# Variants of a minibinder against a Caulobacter nucleotidyltransferase family protein

The target is a nucleotidyltransferase family protein from Caulobacter.

Target sequence: MTLDEALTKLRAAKPLLDRYGVARVGVFGSTARGEAGPDSDVDVLVEFAPEKHPGLDFFRLQDDLANVLASEIDLVTPDGLHRLVRDRVLREVAYA

Starting binder sequence: PSPAQRRENLRQFREEFQYIMSSFKQKVGFLEEGLREIKELAEEAKKGSEELMKEVIRLLKSARDFAIRKVKKTIEKLINNFKEYIRKQ

No experiment stands behind the structures or binding outcomes described here; all are computed predictions.

## 1. Asparagine in place of Glu33

Asparagine in place of Glu33, in binder helix 1, leaves predicted affinity about level with the starting design, the initial reference. Glutamate hydrogen-bonds to and rests against target His53, whereas asparagine holds no steady contact. The original interaction therefore seems to contribute little.

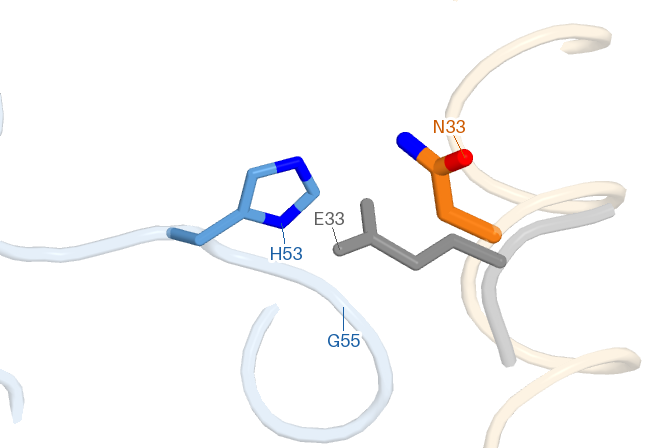
Asparagine (orange) in place of binder Glu33 (gray), with target His53 and Gly55 (blue). These views use one predicted model apiece and draw its polar contacts as dashes; the text follows the consensus of the predictions, so the two can differ.

## 2. Arginine in place of Lys73

Against the reference, arginine in place of Lys73, in binder helix 2, likely ties on binding. Lysine forms salt bridges with target Asp41 and Glu72. Arginine keeps the positive charge and the Asp41 bridge, which may be sufficient.

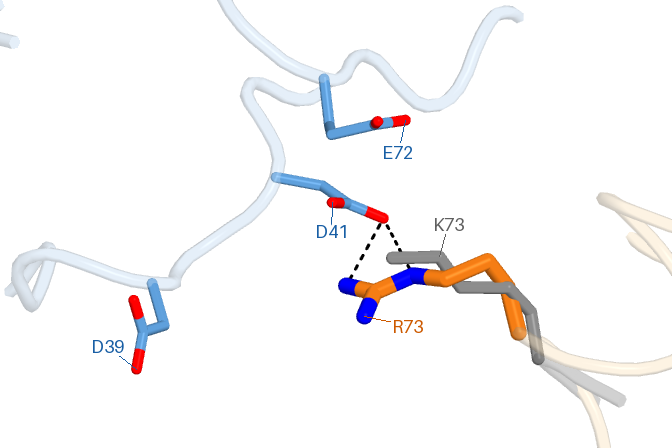
Arginine in place of binder Lys73, with target Asp39, Asp41 and Glu72.

## 3. Glutamate in place of Leu31

The predicted effect of glutamate in place of Leu31, in binder helix 1, is a large reduction in binding. Leucine lies against target Phe59, and the variant cannot be placed reliably on the target. A plausible cause is the cost of burying a charge against an aromatic ring.

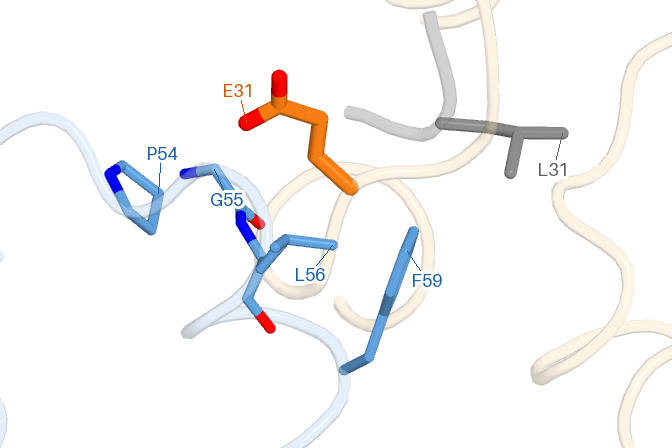
Glutamate in place of binder Leu31, overlaid on the reference pose, with target Leu56 and Phe59.

## 4. Aspartate in place of Tyr19

In silico, affinity falls far below the reference with aspartate in place of Tyr19, in binder helix 1. The tyrosine ring meets target Phe28 and Val85, a hydrophobic surface that a short, charged side chain probably cannot cover. No dependable binding arrangement emerges for the variant.

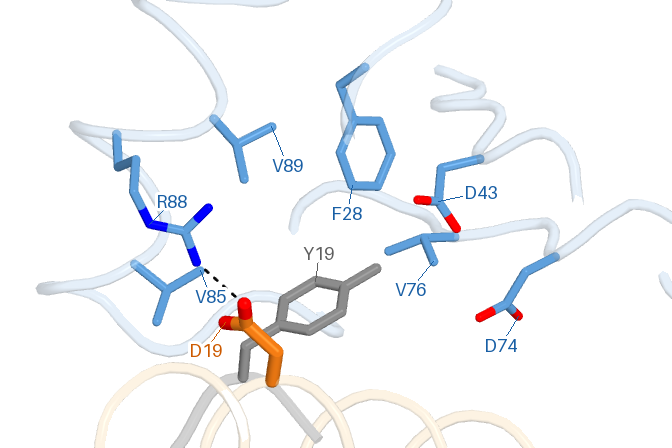
Aspartate in place of binder Tyr19, with target Phe28, Asp74 and Val85.

## 5. Aspartate in place of Glu15

The computed binding outcome for aspartate in place of Glu15, in binder helix 1, is essentially no change. The shorter side chain only grazes target Arg88, against which glutamate rests. A new contact between binder Gln18 and target Val85 may compensate.

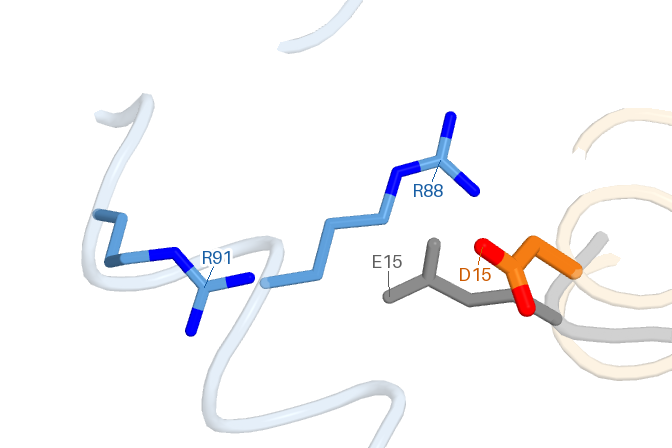
Aspartate in place of binder Glu15, with target Arg88 and Arg91.

## 6. Arginine in place of Lys77

Arginine in place of Lys77, in binder helix 2, leaves predicted affinity much as it is. Arginine keeps the salt bridge to target Asp74 and adds one to Asp43, while binder Ser22 gains contact with target Leu81. These additions bring no evident benefit.

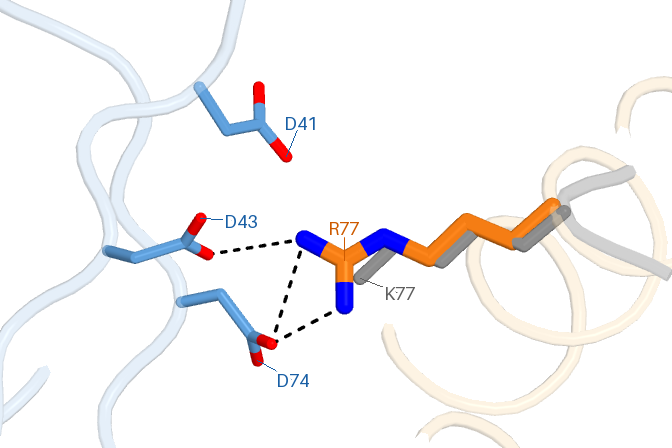
Arginine in place of binder Lys77, with target Asp41, Asp43 and Asp74.

## 7. Lysine in place of Glu33

Against the reference, lysine in place of binder Glu33 is predicted to win on binding by a wide margin. The hydrogen bond to target His53 disappears, but lysine lies along the target loop at His53, Pro54 and Gly55. Binder Gln18, Tyr19 and Lys27 gain contacts with target Val85, Asp74 and Phe59, respectively, while binder Glu37 leaves target Leu56.

Since removing the negative charge with asparagine does not help, broader packing on the loop is the likelier explanation. This variant becomes the reference.

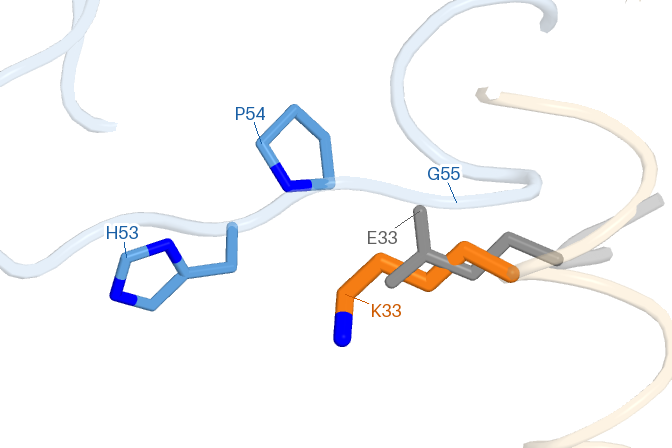
Lysine in place of binder Glu33, with target His53, Pro54 and Gly55.

## 8. Glutamate in place of Ser62

The modelled effect of glutamate in place of Ser62, in binder helix 2, is an improvement in binding. Serine has no stable partner, whereas the longer glutamate forms a salt bridge with target Arg60, the probable source of the gain. Among other shifts, binder Glu15 pairs with target Arg88, binder Gln18 trades target Val85 for a hydrogen bond to His82, and binder Leu59 leaves target Leu56. Glu62 joins Lys33 in the reference.

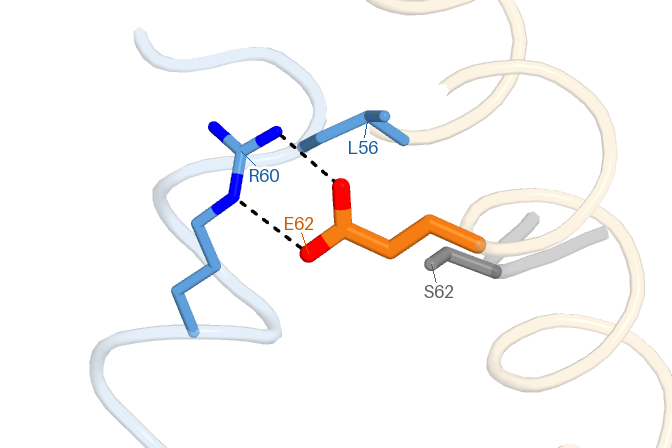
Glutamate in place of binder Ser62, with target Leu56 and Arg60.

## 9. Arginine in place of Lys33

In silico, affinity with arginine in place of binder Lys33 is on par with the reference. Both long side chains lie against target His53, Pro54 and Gly55, which may make them interchangeable.

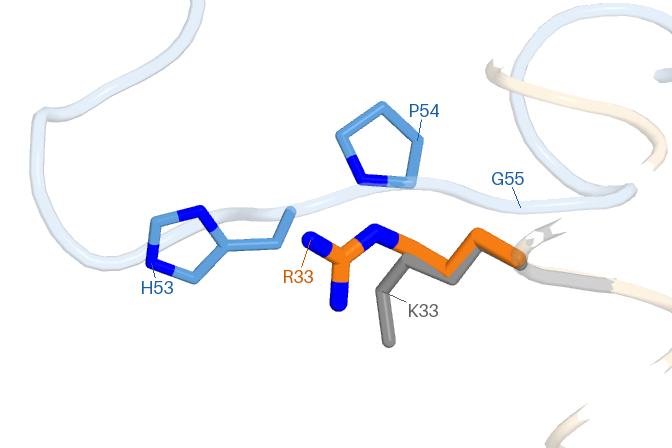
Arginine in place of binder Lys33, with target His53, Pro54 and Gly55.

## 10. Valine in place of Phe30

The predicted binding outcome for valine in place of Phe30, in binder helix 1, is a large loss. Phenylalanine sits among target Pro54, Phe58, Phe59 and Thr77. Valine retains the target phenylalanines and picks up Gly55 but loses Pro54 and Thr77, and binder Gln18 parts from target His82. The small, branched side chain probably underfills the site.

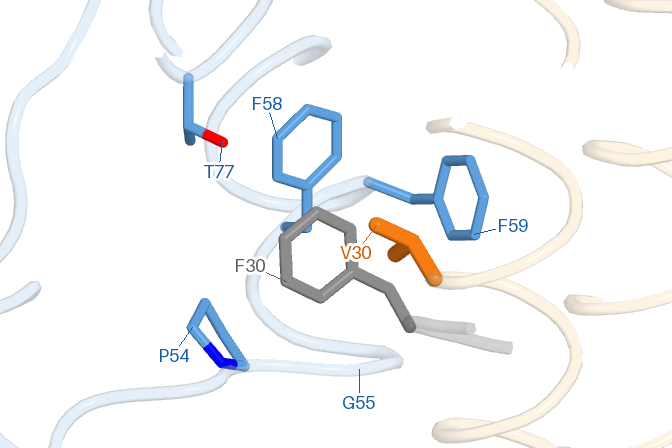
Valine in place of binder Phe30, with target Pro54, Phe58, Phe59 and Thr77.

## 11. Arginine in place of Lys73

Arginine in place of binder Lys73, now alongside Lys33 and Glu62, again leaves predicted affinity about the same. The salt bridge to target Asp41 persists, while the loss of the Glu72 bridge, and of contact between binder Tyr19 and target Val85, has no apparent cost.

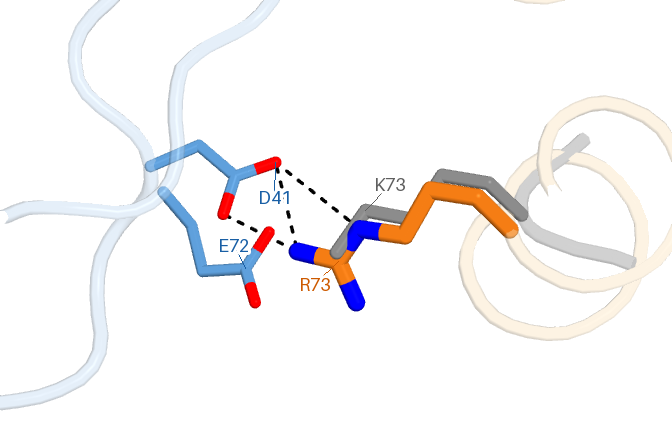
Arginine in place of binder Lys73, with target Asp41 and Glu72.

## 12. Leucine in place of Lys70

Against the reference, leucine in place of Lys70, in binder helix 2, is expected to win on binding. A salt bridge to target Asp74 gives way to hydrophobic contact with target Phe59, and binder Gln26 loses its hydrogen bond to the backbone of target Thr77. Binder Lys27 and Lys77 still pair with Asp74, so covering the aromatic ring may be worth more than supplying another charge. Leu70 is carried into the reference.

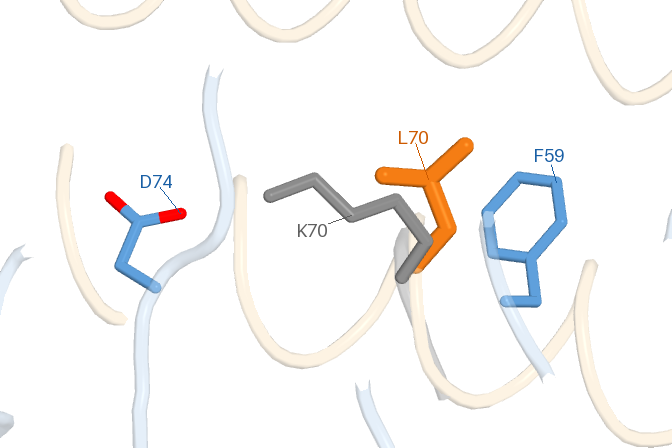
Leucine in place of binder Lys70, with target Phe59 and Asp74.

## 13. Phenylalanine in place of Lys33

The computed effect of phenylalanine in place of binder Lys33 on binding is neutral. The ring retains contact with target His53 and Gly55, though not Pro54. This suggests that covering the loop matters more than positive charge.

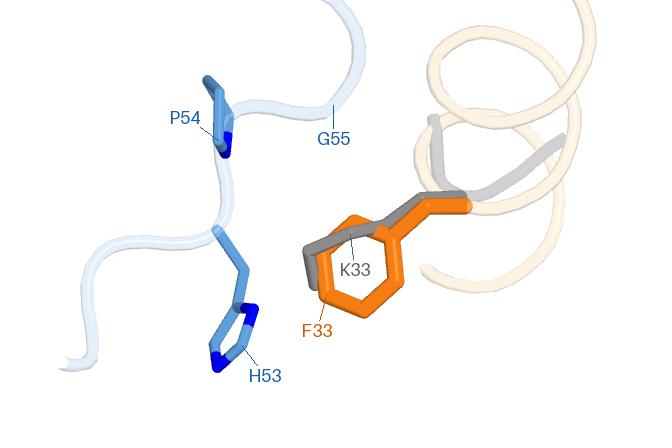
Phenylalanine in place of binder Lys33, with target His53, Pro54 and Gly55.

## 14. Glutamine in place of Phe66

In silico, glutamine in place of Phe66, in binder helix 2, roughly matches the reference in affinity. Phenylalanine touches target Leu56, Phe59 and Arg60; glutamine keeps Phe59 and hydrogen-bonds to target Asp63. That bond may offset the reduced packing, which includes the separation of binder Leu70 from target Phe59.

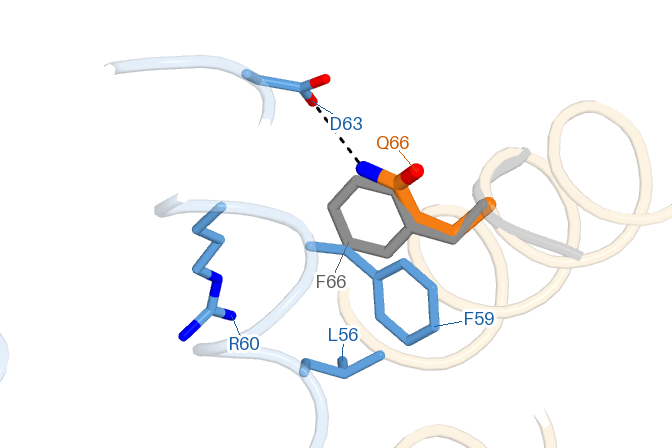
Glutamine in place of binder Phe66, with target Leu56, Phe59, Arg60 and Asp63.

## 15. Glutamine in place of Glu37

The predicted binding outcome for glutamine in place of Glu37, in binder helix 1, is a tie. Glutamate only brushes target Gly55, and glutamine meets target His53 and Gly55 just as lightly. The position seems too peripheral for this loss of charge to matter.

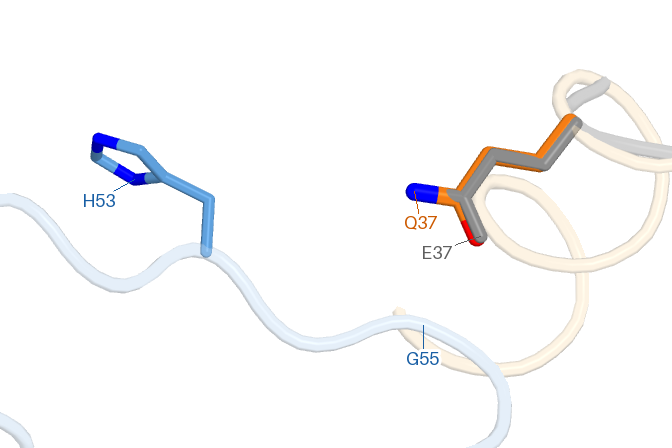
Glutamine in place of binder Glu37, with target His53 and Gly55.

## 16. Tyrosine in place of Gly34

Tyrosine in place of Gly34, in binder helix 1, greatly weakens predicted affinity. Glycine skims target Gly55 and Leu56, whereas tyrosine presses against both. Farther along the helix, binder Gln18 loses target His82, and binder Tyr19 exchanges target Leu81 for Val89. The bulky ring may hinder close approach, although the contacts alone do not explain the loss.

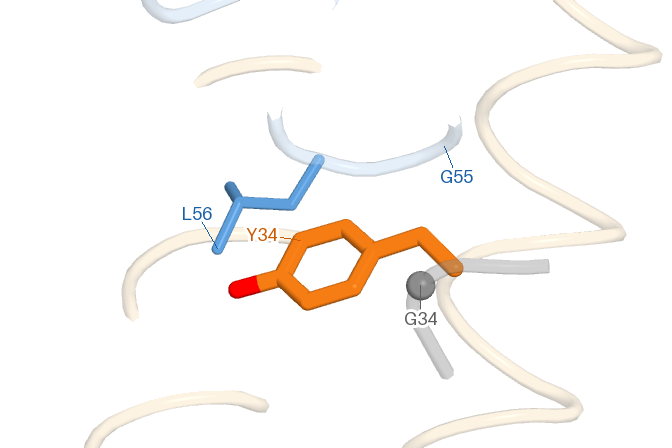
Tyrosine in place of binder Gly34, with target Gly55 and Leu56.

## 17. Histidine in place of Phe30

Against the reference, histidine in place of binder Phe30 likely ties on modelled binding. It loses target Thr77 but keeps Pro54, Phe58 and Phe59, adding a hydrogen bond to the Pro54 backbone. Set beside the valine result, this suggests a need for a flat ring that reaches the proline.

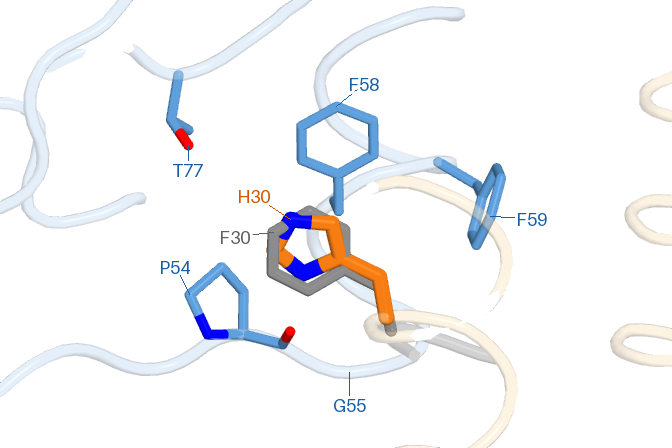
Histidine in place of binder Phe30, with target Pro54, Phe58, Phe59 and Thr77.

## 18. Tyrosine in place of Phe66

The predicted effect of tyrosine in place of binder Phe66 on binding is neutral. Either ring rests on target Leu56, Phe59 and Arg60, so the hydroxyl appears to add little. Binder Leu70 loses contact with target Phe59, while binder Gln26 regains its bond to the backbone of target Thr77.

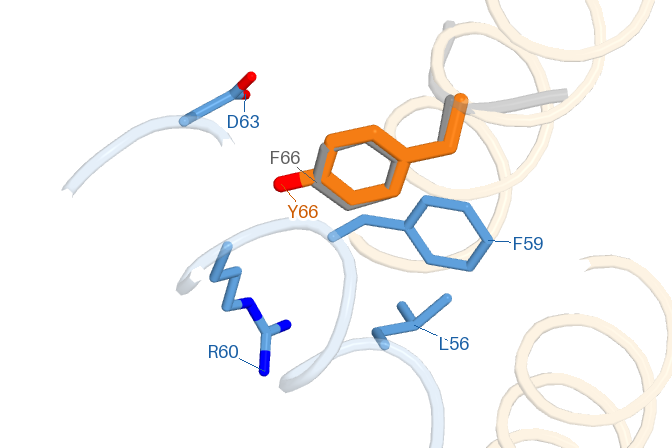
Tyrosine in place of binder Phe66, with target Leu56, Phe59, Arg60 and Asp63.

## 19. Glutamine in place of Glu62

In silico, affinity with glutamine in place of binder Glu62 is on par with the reference. A hydrogen bond to target Arg60 replaces the salt bridge. The advantage over serine thus seems to lie in reaching the arginine with a polar group, charged or not.

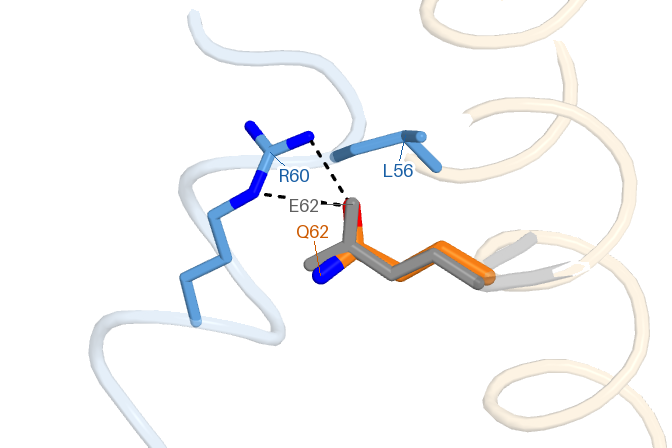
Glutamine in place of binder Glu62, with target Leu56 and Arg60.

## The best design and what the predictions favor

The best design carries lysine in place of Glu33, glutamate in place of Ser62 and leucine in place of Lys70. Its predicted binding is far better than that of the starting design.

Final binder sequence: PSPAQRRENLRQFREEFQYIMSSFKQKVGFLEKGLREIKELAEEAKKGSEELMKEVIRLLKEARDFAIRLVKKTIEKLINNFKEYIRKQ

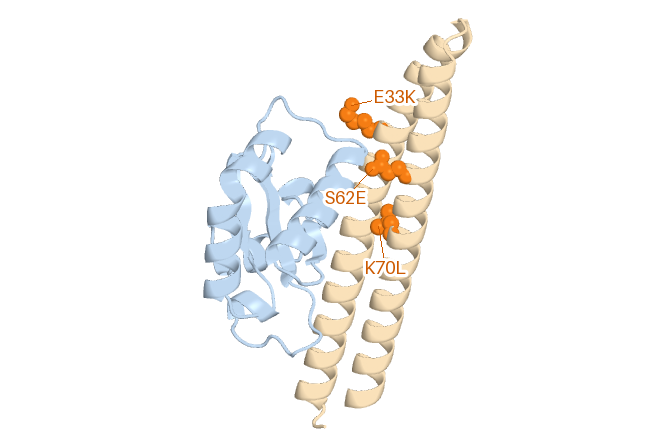
The final complex, with the target in pale blue, the binder in pale orange and the side chains that differ from the start as orange spheres.

The predictions favor a binder that covers the hydrophobic surface around target Phe58 and Phe59, using leucine at binder positions 31 and 70 and phenylalanine or histidine at 30. They also favor keeping binder Tyr19 against target Phe28 and Val85. Binder position 33 does best with a long or large side chain (lysine, arginine or phenylalanine) along the target loop from His53 to Gly55, and position 62 with glutamate or glutamine reaching target Arg60.

Binder lysines 27, 73 and 77 complement the acidic patch of target Asp41, Glu72 and Asp74, with no predicted gain from arginine at 73 or 77. Binder position 66 accepts phenylalanine, tyrosine or glutamine, and positions 15 and 37 tolerate conservative mutations. In the binder, the predictions argue against acidic residues at 19 or 31, a small branched residue at 30, and a bulky ring in place of Gly34.